Q: The target is Ubiquitin-related modifier 1 homolog from Dictyostelium discoideum.

Target sequence: MKVKIELSGGLELLFDKKKVHEIEFSDKNEIPLKDLILYMRDNLLKERSELFVVDDTVRPGILVLINDADWELFGGISYNVEDKDTIIFISTLHGG

Starting antibody Fv, numbered sequentially along each chain: VH: EVQLVESGGGLVQPGGSLRLSCAASGFTFSGYDMNWVRQAPGKGLEWVSWIDARRGKTYYADSVKGRFTISRDNAKNSLSLQMNSLRDEDTAVYYCAREVELDRLYGMDVWGQGTTVTVSS VL: DIQMTQSPSSVSASVGDRVTITCRASQGISSFLAWYQQKPGKAPKFLIYAASSLQSGVPSRFSGSGSGTDFTLTISSLQPEDFATYYCLQNYGVPWTFGGGTKVEIK

Folding the sequences together gives this model.
Amino acid sequence: MKVKIELSGGLELLFDKKKVHEIEFSDKNEIPLKDLILYMRDNLLKERSELFVVDDTVRPGILVLINDADWELFGGISYNVEDKDTIIFISTLHGG
Amino acid sequence: EVQLVESGGGLVQPGGSLRLSCAASGFTFSGYDMNWVRQAPGKGLEWVSWIDARRGKTYYADSVKGRFTISRDNAKNSLSLQMNSLRDEDTAVYYCAREVELDRLYGMDVWGQGTTVTVSS
Amino acid sequence: DIQMTQSPSSVSASVGDRVTITCRASQGISSFLAWYQQKPGKAPKFLIYAASSLQSGVPSRFSGSGSGTDFTLTISSLQPEDFATYYCLQNYGVPWTFGGGTKVEIK
Repeated sequence: MKVKIELSGGLELLFDKKKVHEIEFSDKNEIPLKDLILYMRDNLLKERSELFVVDDTVRPGILVLINDADWELFGGISYNVEDKDTIIFISTLHGG
Repeated sequence: EVQLVESGGGLVQPGGSLRLSCAASGFTFSGYDMNWVRQAPGKGLEWVSWIDARRGKTYYADSVKGRFTISRDNAKNSLSLQMNSLRDEDTAVYYCAREVELDRLYGMDVWGQGTTVTVSS
Repeated sequence: DIQMTQSPSSVSASVGDRVTITCRASQGISSFLAWYQQKPGKAPKFLIYAASSLQSGVPSRFSGSGSGTDFTLTISSLQPEDFATYYCLQNYGVPWTFGGGTKVEIK
């Protein structure tokens, strides 16, 4: 499966100023969103983990959109990411 | 009018140092990330360095890491590039450029006129 | 580092000609590509962001296209003020890298 991750609101600065990450997970048709977030922490994040993840979810102040809709409409952290999904993470603490 | 004006270029020997300045006017300087871009005589453009608007995070091209330091003074509307251990290949026109996000994508929309650095024995 | 290969390195053209310049990235960069125009002795001028979106004040004869690795800048009807060198820039990942430039010259 292929997933597009988008970062904005200054959150991309935790990831070397790279706003778009296209990830391929071979041999999978879906993964839990929690697992995607932990994958990002462990494989993509370039700063201290608490700036992105707290208690196995995004830290407070990060907005999550799934295909341009608030993740709460899809069950939040319980959503199963599907092929060609776009997951957007936006920091509201960026200030601008 | 939005304007950037570089200064501080000149002739220097290899191993020497220079400090470039960029004076900003006509916009809220503290709200914009800033870049240095250089161009060697007769050559193309090379990105040199970037600095965040407020948090002081920086990035550098590998060719200048450890030798150049980008900084800003938001109270004085100024951007600086401290260049140490200069080499012949650092000879270039140095531009400062304002960074914007347009629909969440990057651009350098305003550039200064450039200041010339010549490193020669 | 992402390398940007720009072609041709130069083109001779007449006023009114259609000019096409290409830029190829060494890896996928989505639409994180900008185009700049530079005249001799002047700073670069911002033309296009996001591969295809025109910056404010840029004439509509300029257009950009492409996504992924292959990108094109087109000038539909060349004007006297368009004789310049054109650079692509990838801003997908640091370090940001420019193409080598394409000089558009009067024929």

A: All structures and outcomes here are computed, with each effect judged from a predicted interface and nothing measured in a lab.

Q: What happens with VH W50Q + VH Y59S + VL V94D?

A: In CDR-H2, VH W50 lies against target L13 and K17, while VH Y59 touches target D16 and K17 and hydrogen-bonds to the latter's backbone. VL V94, in CDR-L3, also meets D16 and K17. The calculation strongly disfavors this candidate and yields no reliable binding arrangement. Removing so much nonpolar surface around target K17 is a likely cause, though no single substitution can be blamed.

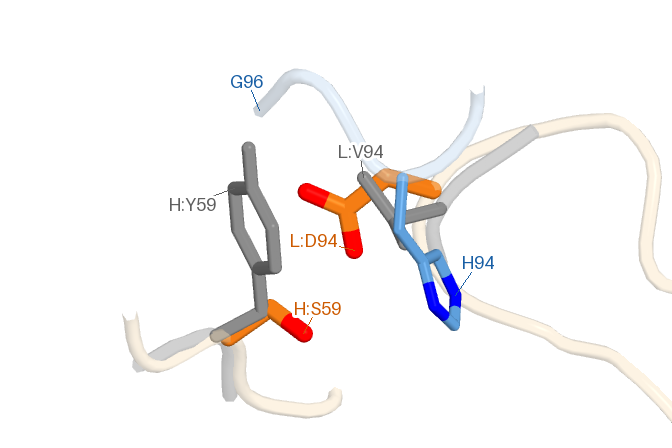
VL V94D and VH Y59S near target H94 and G96, with the old binder overlaid on the new pose, old side chains gray, new ones orange and target residues blue. Only one of the repeated predictions is pictured each time, with dashes for its possible hydrogen bonds; the discussion ignores those that don't recur across predictions.

Q: And VH R104D, in CDR-H3?

A: The arginine hydrogen-bonds to target K19 through its own backbone. Aspartate ranks higher, making this the current lead. The backbone bond persists, although VH K57 leaves target L13 and VH Y106 loses a hydrogen bond to target E12. A negative side chain probably suits the target's K17, K18 and K19 stretch better than a positive one.

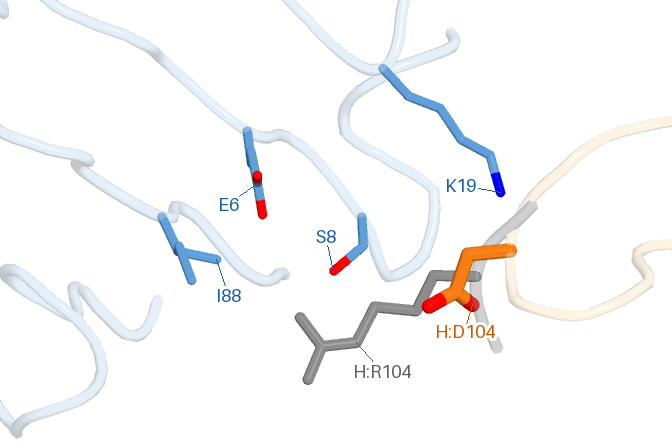
VH R104D with target E6, S8, K19 and I88.

Q: How about VH Y106E + VL V94N + VL W96Q?

A: All three CDR3 residues touch target K17, with VH Y106 also reaching target K19 and VL V94 reaching target D16. The candidate scores far below the current lead and cannot be placed confidently on the target. The polar replacements may dismantle the enclosure around the lysine's hydrocarbon stem.

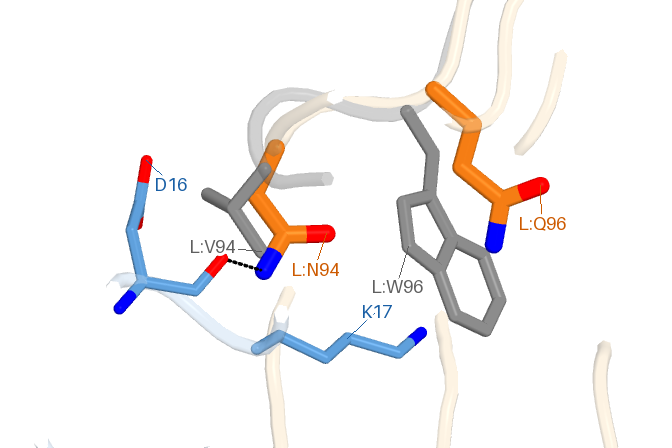
VL V94N and VL W96Q with target D16 and K17.

Q: What does VH Y106T do by itself?

A: It removes the ring resting against target K17 and K19. This is a much poorer predicted binder, again without a dependable pose. Threonine keeps a hydroxyl but is presumably too short to span the two lysines.

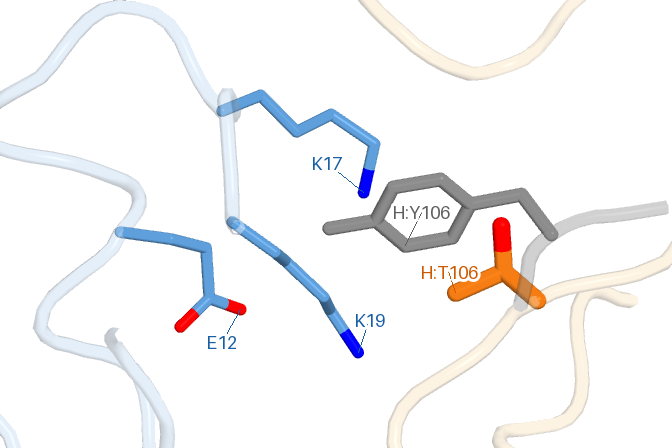
VH Y106T beside target E12, K17 and K19.

Q: What about VL F32Y, in CDR-L1?

A: The phenylalanine contacts target K19 and V20. Tyrosine ranks about level and is not kept. It touches the same pair, suggesting that the ring does the work and the hydroxyl adds little.

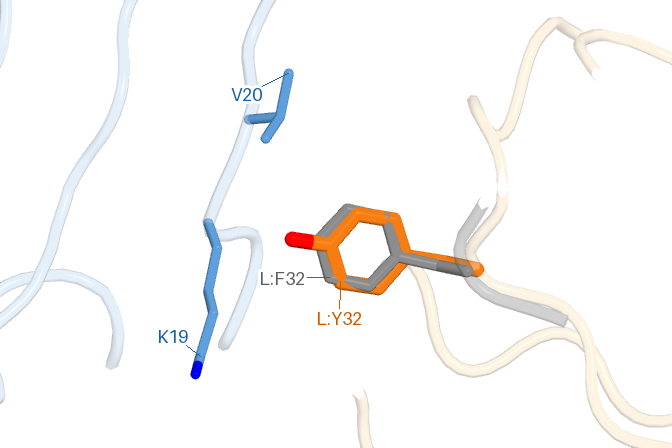
VL F32Y beside target K19 and V20.

Q: How does VH R54F + VH L105Y + VL G93E fare?

A: Neither VH residue has a steady target contact, and VL G93 only grazes target D16 and K18. The combination is slightly favored, and all three substitutions enter the current lead. VL E93 forms a salt bridge with target K18, while the new rings find no stable partner. That bridge plausibly outweighs lost hydrogen bonds from VH Y59 and VL V94, but its contribution is not isolated.

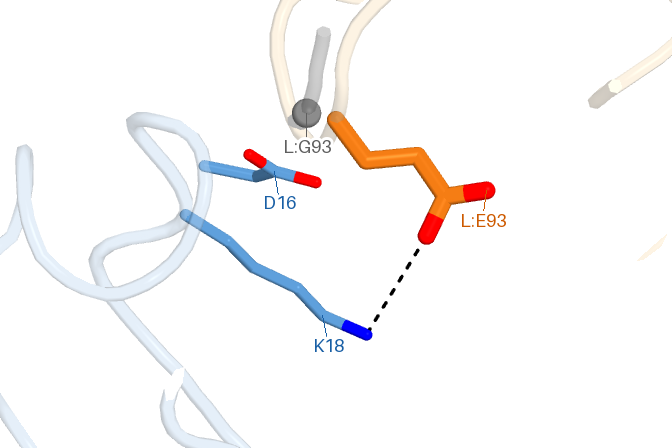
VL G93E with target D16 and K18.

Q: What follows from VH K57I?

A: This CDR-H2 lysine leans on target L13 and pairs with target E47. Isoleucine is predicted to destabilize the complex. It preserves the L13 contact but cannot make the salt bridge, which likely accounts for the drop.

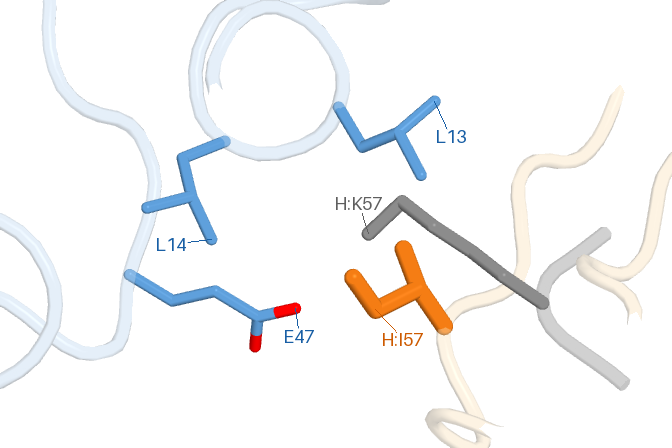
VH K57I near target L13, L14 and E47.

Q: And VH D52S + VH E101D + VL S31K?

A: VH D52 brushes target L13, and VL S31 has no regular partner. VH E101, in CDR-H3, forms a salt bridge with target K19 while sitting near the like-charged target E12. The ranking is essentially unchanged, so the current lead stays. VH D101 reproduces both the attraction and the possible repulsion, and the other new residues make no lasting contact.

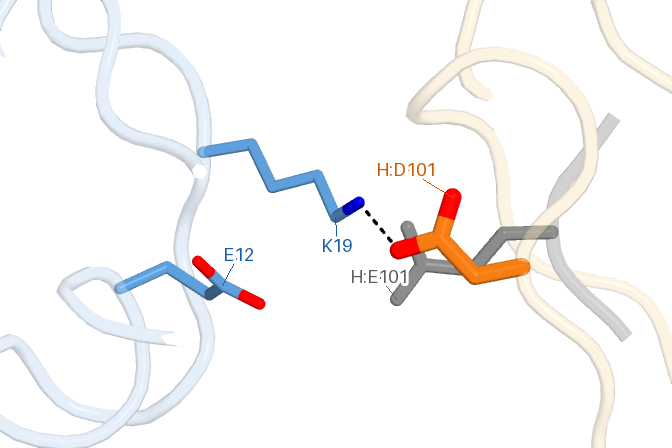
VH E101D with target E12 and K19.

Q: Where does VH D52V + VH K57R + VH D104Y land?

A: Beforehand, VH D52 skims target L13, VH K57 engages target L13 and E47, and the VH D104 backbone bonds to target K19. The candidate scores about the same and is not adopted. VH V52 now touches target L13 and K17, VH R57 pairs with target D16 and E47, and VH Y104 adds packing and hydrogen bonds at target L7 and K19. Contacts lost by VH W50 and VH Y59 may offset these additions.

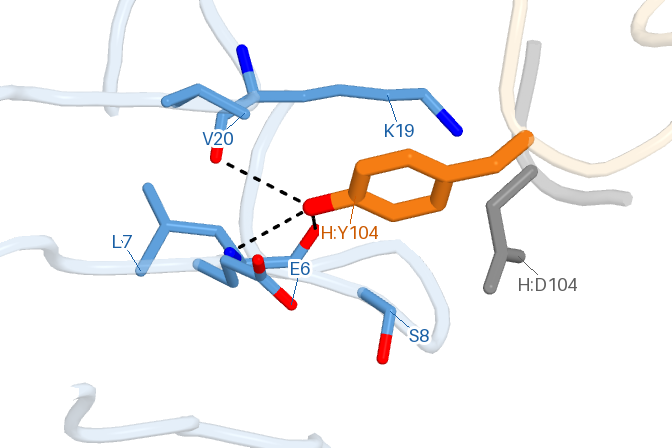
VH D104Y among target E6, L7, S8, K19 and V20.

Q: What about VH E101D alone?

A: The glutamate pairs with target K19, close to target E12. The calculation has no real preference, and glutamate stays. Aspartate keeps both relationships, so the shorter reach appears sufficient.

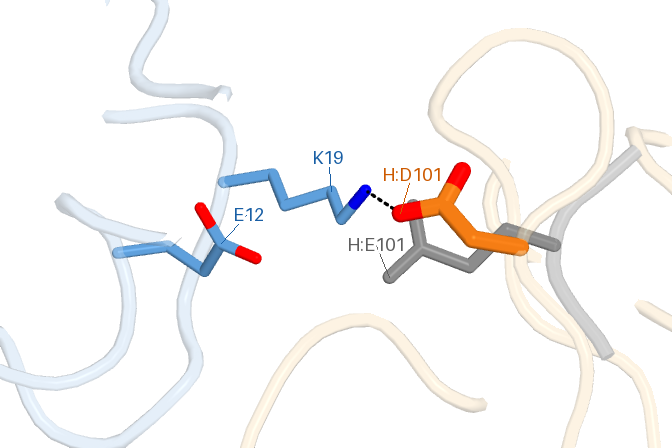
The single substitution VH E101D near target E12 and K19.

Q: How does VH D52N + VH E101I + VL V94P compare?

A: VH D52 lightly touches target L13, VH E101 bridges to target K19, and VL V94 rests on target K17. This candidate ranks lower. Asparagine and proline roughly preserve their predecessors' contacts, but isoleucine only grazes target E12 and K19. The missing salt bridge is a reasonable suspect, although VH D104 and VH Y106 also lose hydrogen bonds and any of the substitutions could contribute.

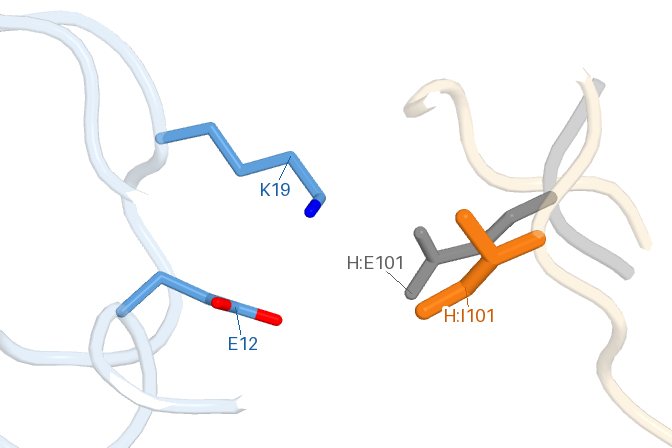
VH E101I with target E12 and K19.

Q: What is the effect of VH E99Y?

A: This CDR-H3 glutamate forms a salt bridge with target K17. Tyrosine gives a poorer predicted binder. It finds no steady contact, and VL W96 also loses touch with K17. VH D52 picks up a salt bridge to that lysine, apparently without making up the loss.

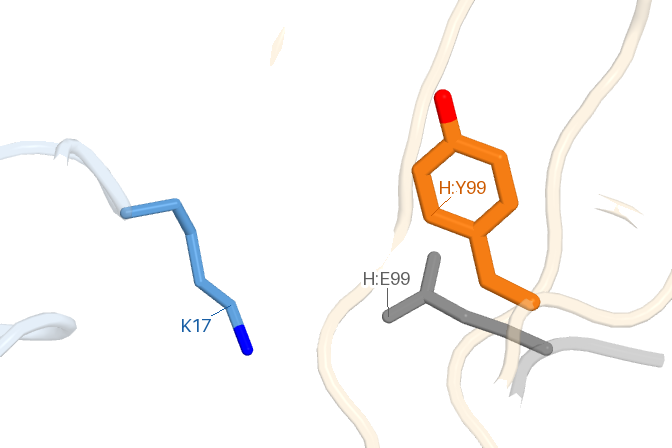
VH E99Y near target K17.

Q: And VH K57V + VH D104F + VH G107S?

A: VH K57 holds target L13 and E47, VH D104 has its backbone bond to target K19, and VH G107 has no consistent contact. The set is heavily disfavored. Valine loses both of the lysine's partners and serine gains none, while phenylalanine keeps the backbone bond and spreads over target E6, K19 and V20. The added packing seems unable to replace the lost charges, though replacing glycine could also strain CDR-H3.

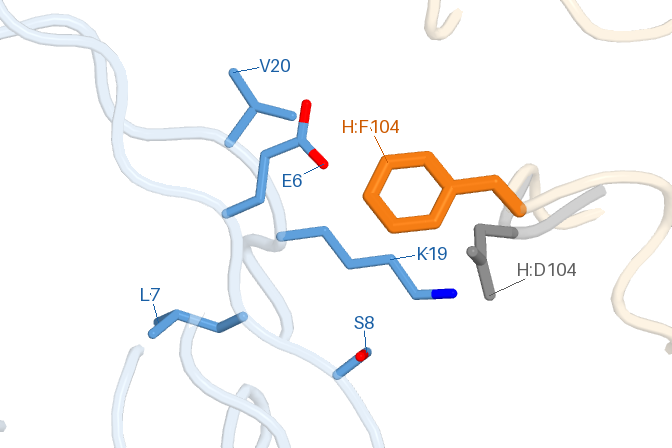
VH D104F among target E6, L7, S8, K19 and V20.

Q: What comes of VH K57I + VH D104Y + VL S30N?

A: The two VH residues start with those same contacts, and VL S30, in CDR-L1, has no steady partner. The candidate ranks far below the current lead. VH I57 retains target L13 but loses E47, VH Y104 lies along target K19, and VL N30 hydrogen-bonds to target E22. VH K57I is disfavored alone and probably explains part of this, but the contacts do not clearly explain the larger fall.

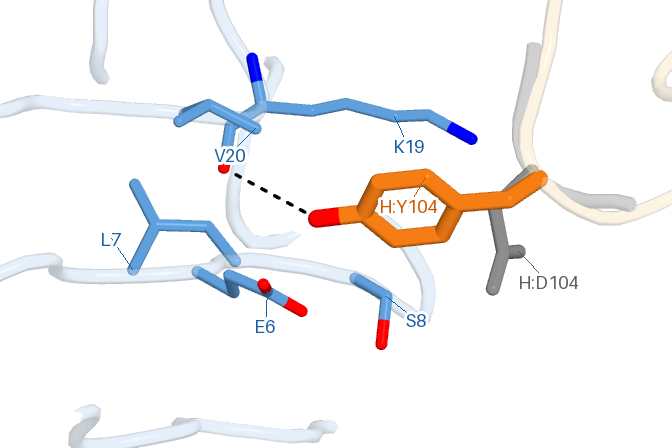
VH D104Y with target E6, L7, S8, K19 and V20.

Q: How about VL V94L?

A: In the current lead, this valine touches target K17 but no longer D16. Leucine is predicted to stabilize the complex slightly and is carried forward. It reaches both residues, and VH K57 gains a salt bridge to target D16 and a hydrogen bond to the target L13 backbone. The longer nonpolar side chain may fill this edge of the interface better.

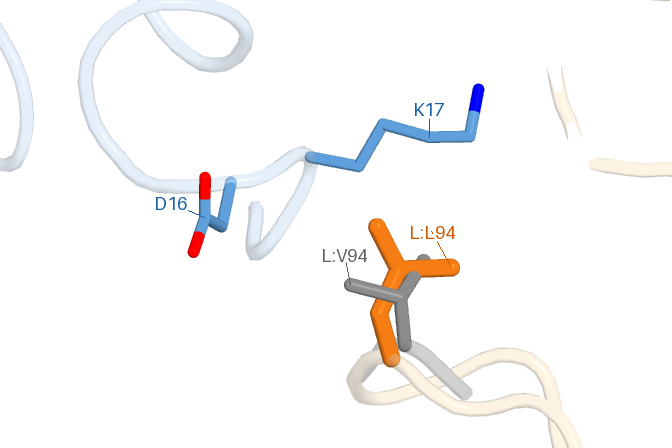
VL V94L beside target D16 and K17.

Q: What does VH K57R do on its own?

A: The lysine now pairs with target D16 and E47, besides touching target L13 and bonding to its backbone. Arginine scores below it. The L13 and E47 interactions survive, but the D16 bridge disappears and VH W50 loses target L13. Positive charge alone therefore seems insufficient, and lysine's slimmer tip may fit better here.

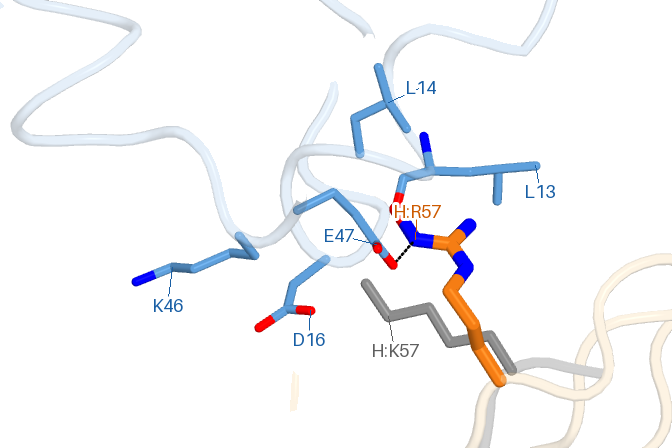
VH K57R among target L13, L14, D16, K46 and E47.

Q: And VH F54Q + VH K57F + VL Y92Q?

A: VH F54 has no regular contact, and VH K57 has the network just described. VL Y92, in CDR-L3, lies against target K18 and V20 and bonds to the V20 backbone. The calculation disfavors this candidate. VH F57 touches target L13, L14, E47 and L93 without salt bridges, VL Q92 keeps only target K18, and VH Q54 stays unengaged. Losing either the charge pairs or the hold on V20 could be responsible.

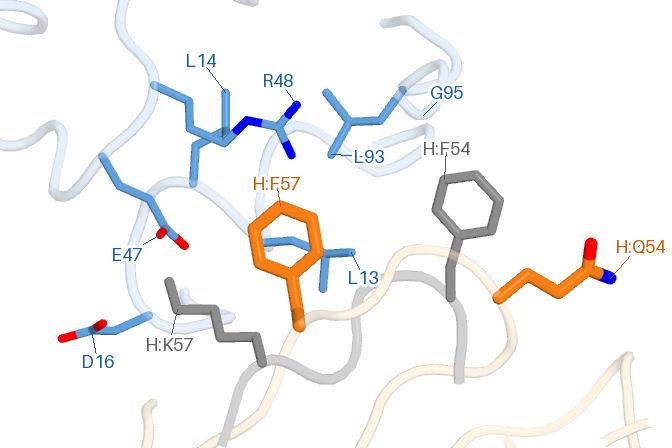
VH K57F and VH F54Q with target L13, L14, D16, E47, R48, L93 and G95.

Q: What happens with VH R55H?

A: In the current lead, this CDR-H2 arginine touches target L13 and pairs with target E47. Histidine comes out about even and is not retained. It instead contacts and hydrogen-bonds to target H94, perhaps a fair exchange because VH K57 still pairs with E47.

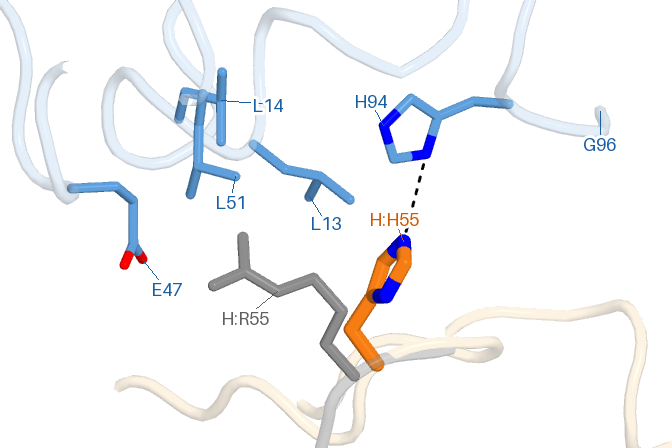
VH R55H with target L13, L14, E47, L51, H94 and G96.

Q: Which design ranks highest overall?

A: It carries VH R54F + VH R104D + VH L105Y + VL G93E + VL V94L. It is a far better predicted binder than the start, with a confidently modelled interface.

Its sequence is: VH: EVQLVESGGGLVQPGGSLRLSCAASGFTFSGYDMNWVRQAPGKGLEWVSWIDAFRGKTYYADSVKGRFTISRDNAKNSLSLQMNSLRDEDTAVYYCAREVELDDYYGMDVWGQGTTVTVSS VL: DIQMTQSPSSVSASVGDRVTITCRASQGISSFLAWYQQKPGKAPKFLIYAASSLQSGVPSRFSGSGSGTDFTLTISSLQPEDFATYYCLQNYELPWTFGGGTKVEIK

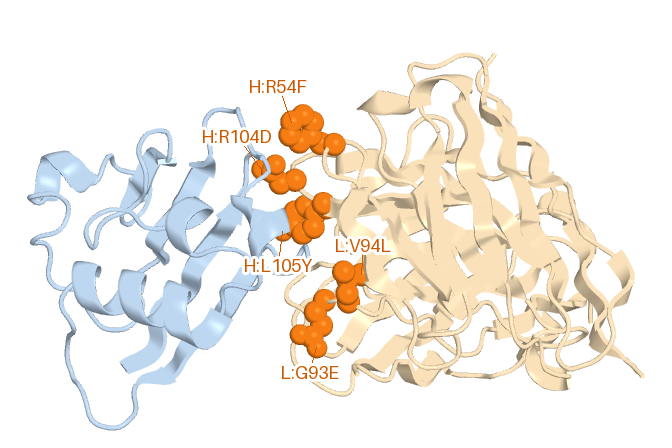
The whole final complex, with the target pale blue, the binder pale orange and side chains that differ from the start as orange spheres.

Q: What does this target want from a binder?

A: The predictions favor surrounding the target's lysine-rich loop with acids for the charged tips and aromatic rings for the stems. VH D33 and VH E99 pair with target K17, VL E93 with target K18, and VH E101 with target K19, where aspartate serves about equally. Aspartate also outranks arginine at VH 104. The rings come from VH W50, VH Y59, VH Y106, VL F32, VL Y92 and VL W96, with the clearest individual evidence for VH Y106. Tyrosine is tolerated at VL 32, and leucine has a slight edge over valine at VL 94.

Beside that loop, target D16 and E47 call for the opposite charge, and the predictions prefer lysine at VH 57. They disfavor making that position nonpolar, removing the acid at VH 99 and probably VH 101, or replacing the rings around target K17 with smaller polar residues. Extra packing elsewhere does not rescue the candidates that give up these salt bridges.